The starting design was a helical minibinder of 78 residues that lay with its fourth helix across the strands of a GFA family protein from Myxococcia.

Target sequence: MHKGSCLCGAVTFETKQDPEYISNCHCNMCQKHHGAAYASHAVLRSEDFSYTSGAEEVSSYNSSGTVIRTFCRHCGSSIEWKDPQNHPQWLSIAVALFDTTFKAEIPKEFHTEHKAWWMQNH

Starting binder sequence: NILDRIKELIKSKNYEEVVKIIEENIDDPKTVKEISEFAMKELPKLIDESDDEAAIAAAIEVMRKIEILSFLAAMHNQ

Backbone model:
Amino acid sequence: MHKGSCLCGAVTFETKQDPEYISNCHCNMCQKHHGAAYASHAVLRSEDFSYTSGAEEVSSYNSSGTVIRTFCRHCGSSIEWKDPQNHPQWLSIAVALFDTTFKAEIPKEFHTEHKAWWMQNH
Amino acid sequence: NILDRIKELIKSKNYEEVVKIIEENIDDPKTVKEISEFAMKELPKLIDESDDEAAIAAAIEVMRKIEILSFLAAMHNQ
Repeated sequence: MHKGSCLCGAVTFETKQDPEYISNCHCNMCQKHHGAAYASHAVLRSEDFSYTSGAEEVSSYNSSGTVIRTFCRHCGSSIEWKDPQNHPQWLSIAVALFDTTFKAEIPKEFHTEHKAWWMQNH
Repeated sequence: NILDRIKELIKSKNYEEVVKIIEENIDDPKTVKEISEFAMKELPKLIDESDDEAAIAAAIEVMRKIEILSFLAAMHNQ
């Protein structure tokens, strides 16, 4: 059992299992959604994730086609990436929102060719 | 043809190489979708044909890995 929350604490969640996978995505969309050099994604089975409070404070943005990105409407914390139509069994949660630590495989790096210009020497 | 190669690897149960090919193409969601749809069609046939419990478990495990990689390819390109 793992737990997490948005910056302001209005939204809380739990997961029944450790994330299956952690990845770091350097693409432009992830940079914009997270306001960061890259997004760290915790990939989970949808059935293992539940909001425990403040689900009504979660806003959705349809970023392309069937993709939904969610965030807290109060503090702006990026929460989910999901595509229920094409991948109903999986979702992604921003790793940084977890308040408990968990064991996961070493993150895979995605789109490092789009790495933020201020990170190029790393 | 890449699907012909995947088919041969599945037949020989070289699942590590199937995963490697998908990972090498992870930034091309169209190719990953094509490979994963093909593999998810072929792997259940092996499960249905097998009495070997270890072979069945290996096929199920690689199917799970392919599902995750397919989701990752989609997530990182949309």

Along that helix, the binder's I68 and L72 rested on the target's Y21, while F71 sat among the target's V43, W81, H87, W90, L91 and S92. The binder's M75 and H76 continued the row toward the target's H41, S23 and C25. At the edges, the binder's R64 and E23 formed salt bridges with the target's E20 and K108, respectively. Every structure described here, and every gain, loss or lack of change, was estimated by computation rather than measured. Each candidate was made from, and compared with, the best design up to that point, called the baseline.

The first candidate, L72I, was favored by the calculation. Leucine at this fourth-helix position had packed only on the target's Y21, whereas isoleucine also reached S23 and F110. The two side chains are equal in size, so the gain probably came from shape, with branching nearer the backbone suiting this surface. L72I entered the baseline.

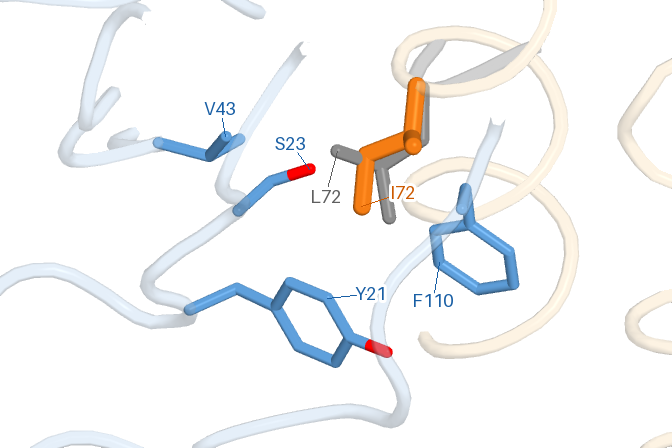
L72I is shown with the old side chain in gray, the new one in orange, and the target's Y21, S23, V43 and F110 in blue. In every panel, a dashed line is a polar contact in that particular model; the text goes by what most predictions agree on, which may be fewer bonds.

With E23A, predicted binding was essentially unchanged. In the baseline, this second-helix glutamate only grazed the target's Y21 and F110, and the alanine settled against the target's E109 and F110. The charge seemed to contribute little in this setting, and the baseline stayed as it was.

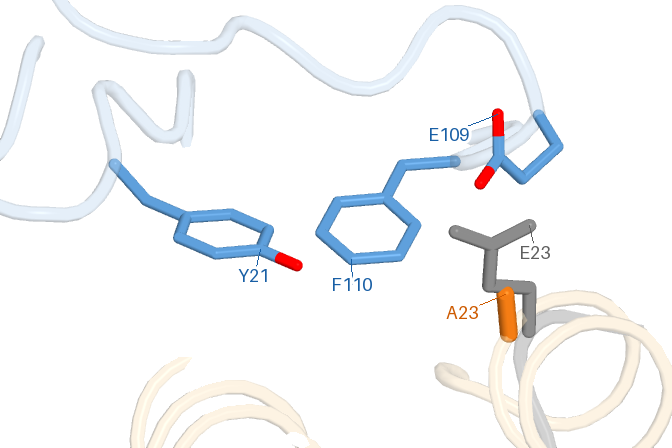
E23A is shown with the target's Y21, E109 and F110.

I26V+H76I was predicted to be harmless, though no advance, and was set aside. Valine in the binder's loop kept the contact with the target's F110. Isoleucine at 76 gave up histidine's hydrogen bond to the target's S23, but still packed on C25, F110 and H111 and made a backbone hydrogen bond to H111. The bond to S23 thus appeared replaceable.

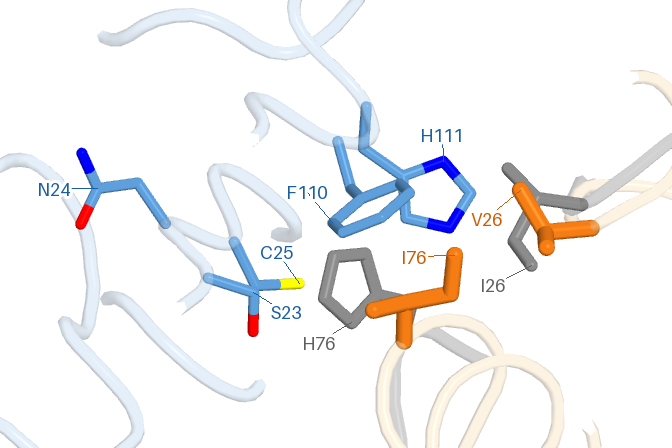
H76I and I26V are shown with the target's S23, N24, C25, F110 and H111.

The calculation disfavored F71Y+M75K+Q78N, although all three new side chains found polar partners. Tyrosine hydrogen-bonded to the target's S92 and the backbone of W81, lysine to S23 and H41, and the terminal asparagine to S64. Meanwhile the binder's E67, I68 and I72 each lost some packing. Burying a hydroxyl or a charge means stripping water from it, a cost the new bonds may not have repaid, but no single mutation could be blamed.

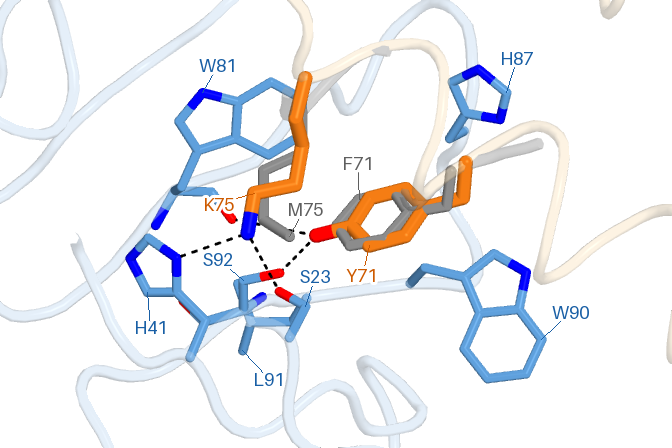
F71Y and M75K are shown with the target's S23, H41, W81, H87, W90 and S92.

I72L+N77Q+Q78H reduced predicted binding. Restoring leucine at 72 lost the contact with the target's S23, and glutamine at 77 found no lasting partner. Histidine at 78 only brushed the surface, where glutamine had packed on the target's V67 and made a backbone hydrogen bond to R69. The result agreed with the earlier preference for isoleucine at 72, though the loosened chain end may also have mattered.

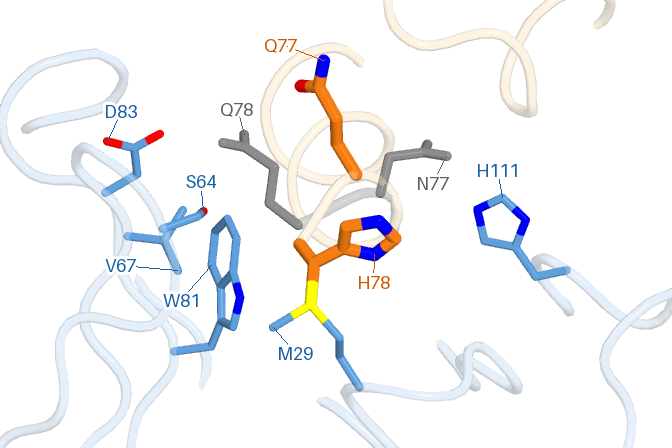
Q78H and N77Q are shown with the target's M29, S64, V67, W81, D83 and H111.

I26V+I68A was strongly favored by the calculation and became the baseline. Both smaller residues kept their partners on the target: F110 for V26, and E20, Y21 and W90 for A68. The binder's E23 gained a hydrogen bond to the target's Y21 and its D27 packed on F110, while Q78 lost its hold on the target's V67 and R69. A methyl group at 68 may have let the helix seat more comfortably. Since I26V had already appeared in a neutral pair, I68A was the likelier cause, but it was not tested alone.

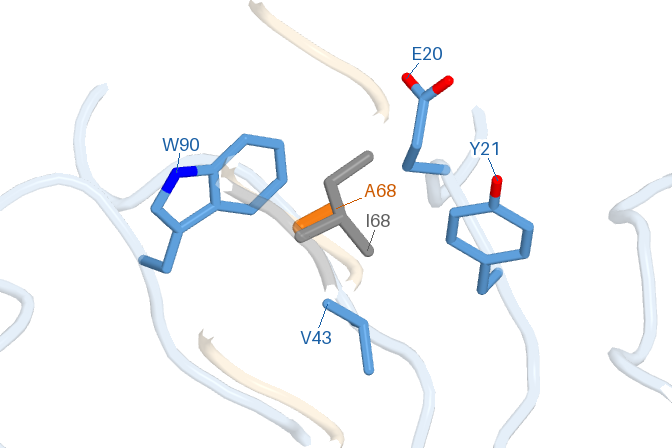
I68A is shown with the target's E20, Y21, V43 and W90.

D27L+F71L+M75F was predicted to be harmful. Leucine at loop position 27 lost touch with the target's F110. Leucine at 71 no longer reached the target's V43 or S92, suggesting that it filled the site less completely than a flat ring. Phenylalanine at 75 kept methionine's partners, the target's H41 and W81, so the contacts pointed more toward the other two mutations.

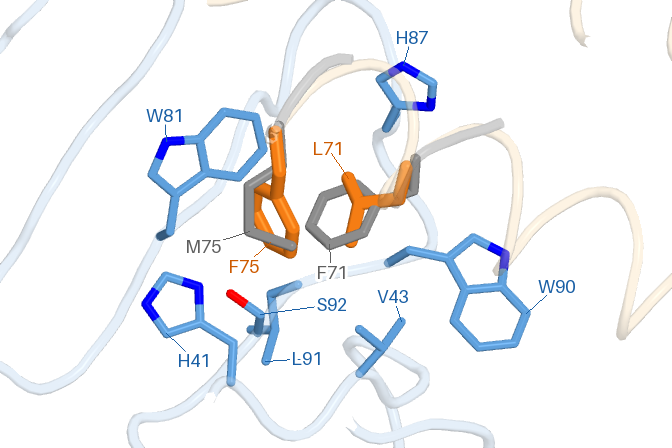
F71L and M75F are shown with the target's H41, V43, W81, H87, W90, L91 and S92.

T31L left predicted binding about the same and was not retained. Neither threonine nor leucine at this third-helix position made steady contact with the target, so the added hydrophobic surface had no evident partner there.

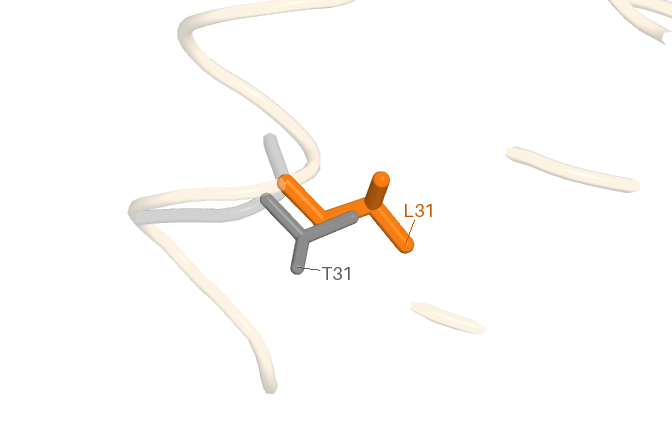
T31L is shown with no target residue near enough to be drawn.

I22V+V62A+H76L improved predicted binding, and all three mutations were carried forward. Binder positions 22 and 62, in the second and fourth helices, did not engage the target before or after. Leucine at 76 stayed on the target's C25 without the hydrogen bond to S23. The binder's L69 gained packing on the target's P107 and its M75 on C25, while K65 lost a salt bridge with the target's E20. Nonpolar packing near C25 may have helped, as may small shifts within the binder, and the contributions could not be separated.

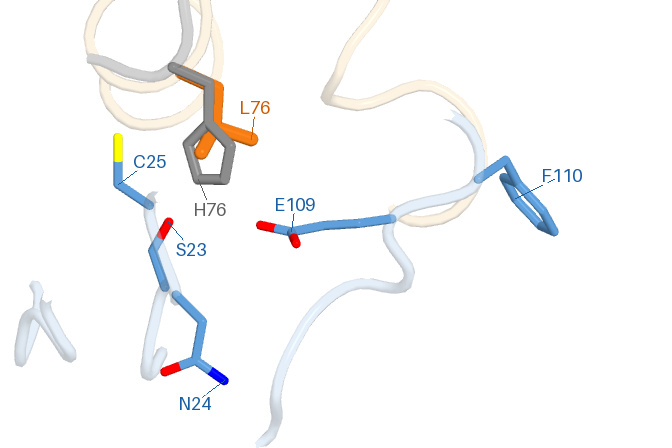
H76L is shown with the target's S23, N24, C25, E109 and F110.

D27Y+F71Q+M75W was heavily disfavored, and the calculation could no longer place the binder reliably. In the baseline, D27 had hydrogen-bonded to the backbone of the target's F110, while F71 and M75 flanked the target's W81. A polar amide in an aromatic site and a bulky indole one turn away were plausible causes, but there were no trustworthy new contacts to confirm this.

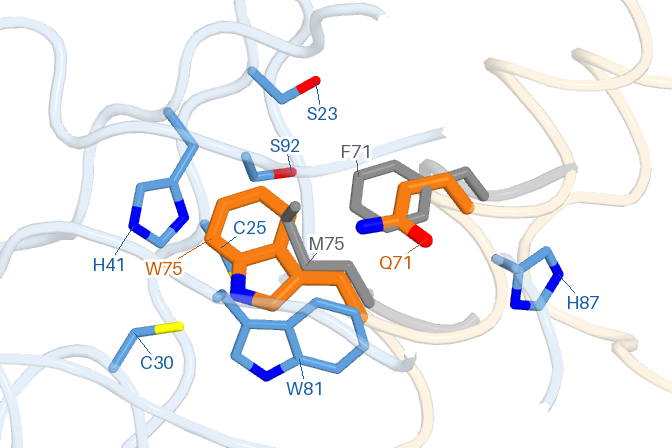
F71Q and M75W are shown with the target's S23, C25, H41, W81, H87 and S92.

K7R+D51T was predicted to be harmless, and the baseline was kept. Position 7 in the binder's first helix and position 51 in a loop had no stable contact with the target in either form. Swapping one positive group for another and removing a negative charge away from the interface apparently mattered little.

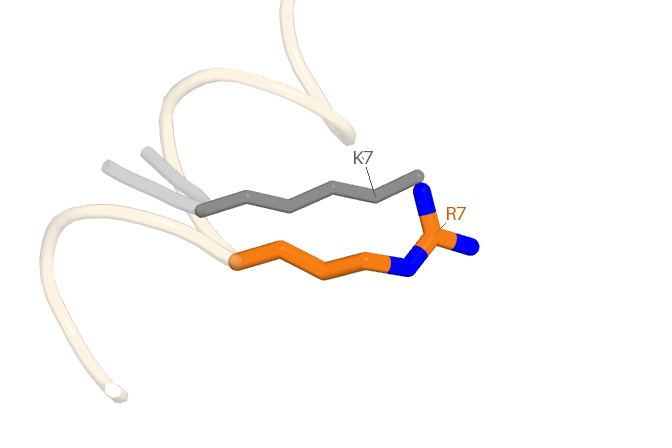
K7R is shown, with no part of the target close enough to appear.

For I66N, predicted binding was reduced. Neither residue touched the target steadily, so the contacts did not explain the loss. Position 66 lies within the binding helix, however, and asparagine is both polar and a poor helix former. It may have weakened that helix or its packing against the rest of the binder.

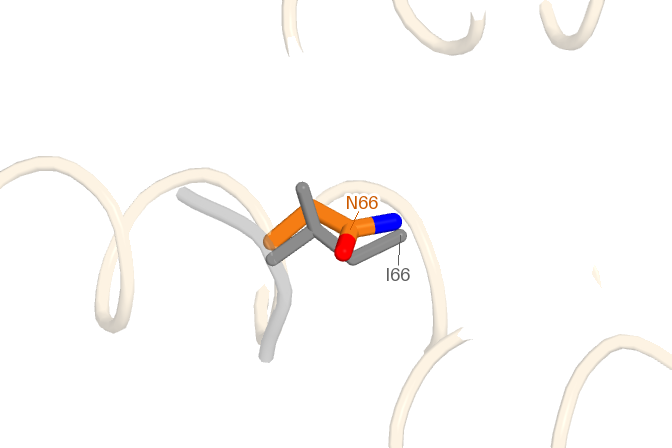
I66N is shown without target residues, none being near enough.

The calculation also disfavored A68G. Alanine had packed on the target's E20, Y21 and W90, whereas glycine only skimmed Y21 and W90, and the binder's E23 lost its contacts with Y21. The methyl group therefore seemed to be useful in itself, both filling space and steadying a helix that glycine would make more flexible.

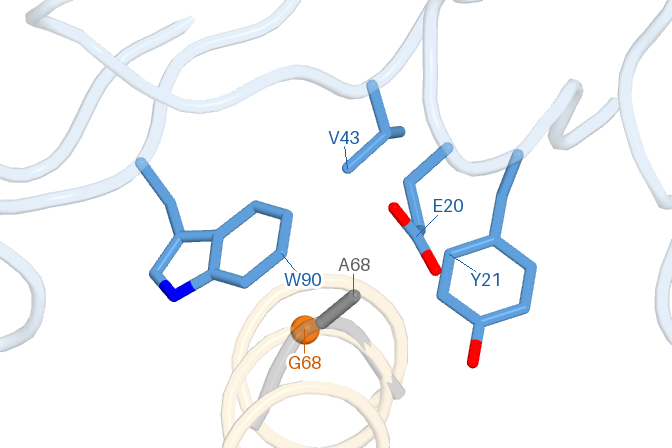
A68G is shown with the target's E20, Y21, V43 and W90.

D27G had no clear effect on predicted binding and was not adopted. The binder's loop lost its hydrogen bond to the backbone of the target's F110, and M75 slipped away from the target's C25. Neither contact appeared essential, which also made position 27 a less likely culprit in the earlier combinations, although larger residues there could behave differently.

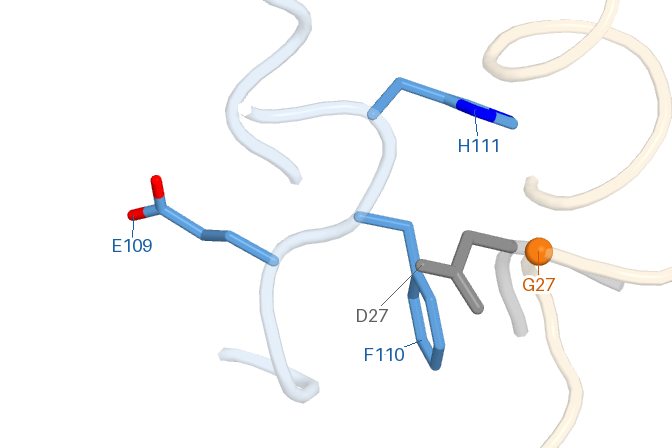
D27G is shown with the target's E109, F110 and H111.

D27N+M75I+Q78N was predicted to be harmful. Asparagine at 27 preserved the bond to the target's F110, and isoleucine at 75 kept the target's C25, H41 and W81. The conspicuous change was at 78, where glutamine in this baseline packed on the target's C27, M29 and W81 and hydrogen-bonded to R69 and W81. The shorter asparagine packed only on the target's V67. Lost reach was a reasonable explanation, though the binder's E23 and L69 also lost packing.

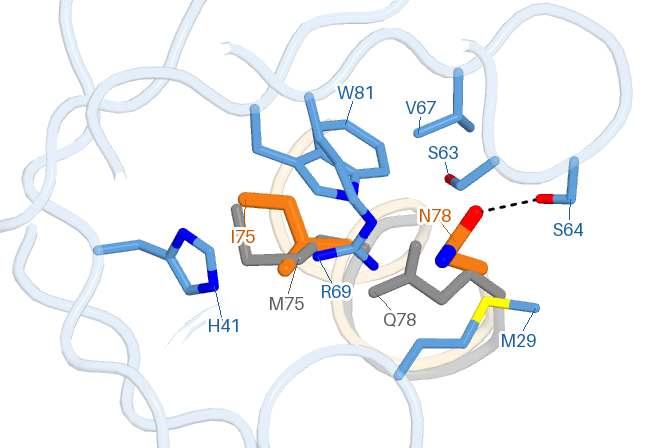
Q78N and M75I are shown with the target's M29, H41, V67, R69 and W81.

Predicted binding was sharply reduced by E23D+E24Q+L69Y. Aspartate at 23 lost glutamate's hydrogen bond and packing with the target's Y21, and position 24 went from marginal contact to none that lasted. Tyrosine at 69 kept the target's Y21 and P107 and added a hydrogen bond to E105. Yet the binder's A68, I72 and M75 each lost a contact, suggesting that the larger ring may have displaced the helix.

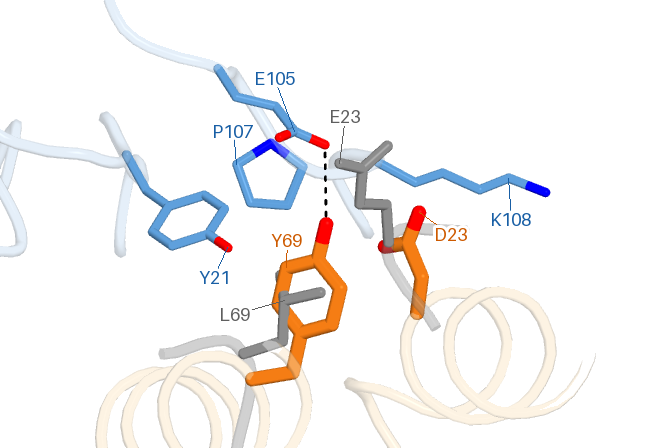
E23D and L69Y are shown with the target's Y21, E105, P107 and K108.

A68V+L76V was strongly disfavored by the calculation. Valine at 68 kept the target's Y21 and W90 but lost E20, and valine at 76 left the target's C25 for H111. The binder's E23, E67 and L69 also lost packing, despite some gains at I72 and Q78. Branching at 68 may have brought back the crowding suspected for isoleucine, but the shorter side chain at 76 could have shared the responsibility.

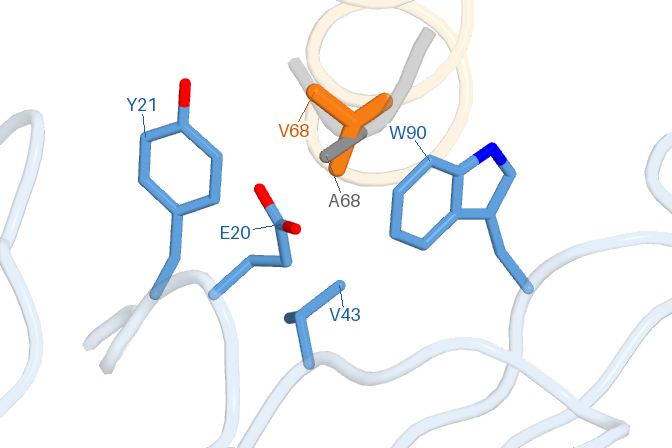
A68V is shown with the target's E20, Y21, V43 and W90.

D27E+F71H+L76I reduced predicted binding despite several new interactions. Glutamate at 27 formed a salt bridge with the target's K108, though it also approached the like-charged E113. Isoleucine at 76 added the target's F110 and H111 to its contact with C25. Histidine at 71 hydrogen-bonded to the target's S92 but no longer packed on V43. A smaller, more polar ring in that site may have outweighed the gains at the periphery.

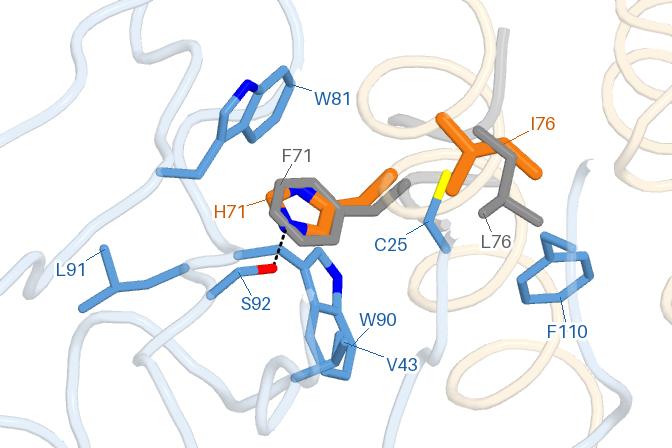
F71H and L76I are shown with the target's C25, V43, W81, W90, S92 and F110.

A68N was predicted to be very harmful. Asparagine touched the target's Y21 and W90 but lost E20 and formed no hydrogen bond to offset its burial. Farther along the helix, the binder's I72 and M75 lost the target's S23 and C25, respectively, while L76 picked up F110 and H111. This single mutation supported the view that position 68 had little room and suited a small nonpolar group.

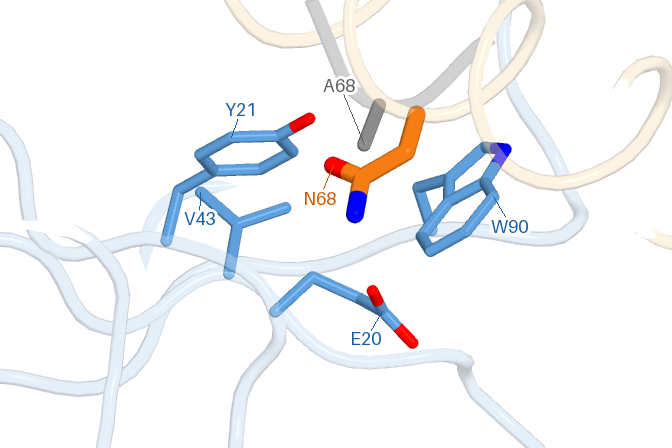
A68N is shown with the target's E20, Y21, V43 and W90.

The best design overall carried I22V+I26V+V62A+I68A+L72I+H76L. Its predicted binding was greatly improved over the start, and its interface was modelled with confidence.

Final binder sequence: NILDRIKELIKSKNYEEVVKIVEENVDDPKTVKEISEFAMKELPKLIDESDDEAAIAAAIEAMRKIEALSFIAAMLNQ

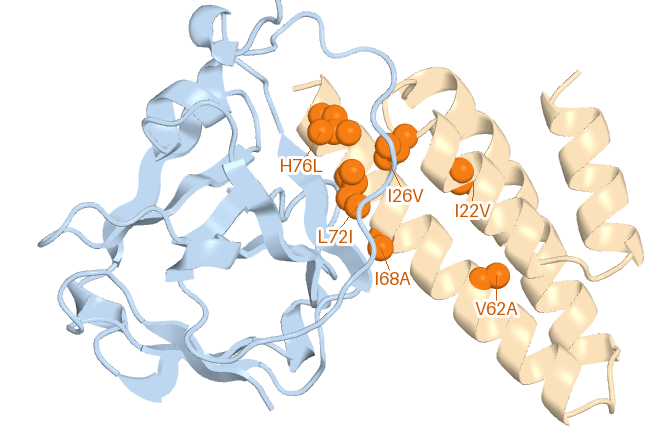
The final complex is shown with the target in pale blue, the binder in pale orange, and the side chains that differ from the start as orange spheres.

On this target, the predictions favored a helix lying closely against the strands and presenting a mostly nonpolar face. The clearest requirement was alanine at binder position 68, against the target's E20, Y21 and W90. Glycine and asparagine were each disfavored alone, and designs with valine or isoleucine fared much worse in the calculations. Isoleucine was preferred to leucine at 72, where it finally covered the target's Y21, S23 and V43. Phenylalanine at 71, in the site around the target's W81 and W90, and methionine at 75, against C25, H41 and W81, were never bettered, though their replacements were tested only in combinations.

With the same caution, the predictions favored leucine at binder position 69 on the target's Y21 and P107, leucine at 76 on C25, and glutamine at 78 reaching R69 and W81. Around this core, the binder's R64 and E67 paired with the target's E20 and R45, E23 hydrogen-bonded to Y21, and V26 rested on P107. Binder positions 7, 27, 31 and 51 tolerated some change, whereas 66 was sensitive without touching the target. The calculations argued against bulk or polarity at 68, against weakening the binding helix, and against trading snug nonpolar packing for extra hydrogen bonds at the center of the interface.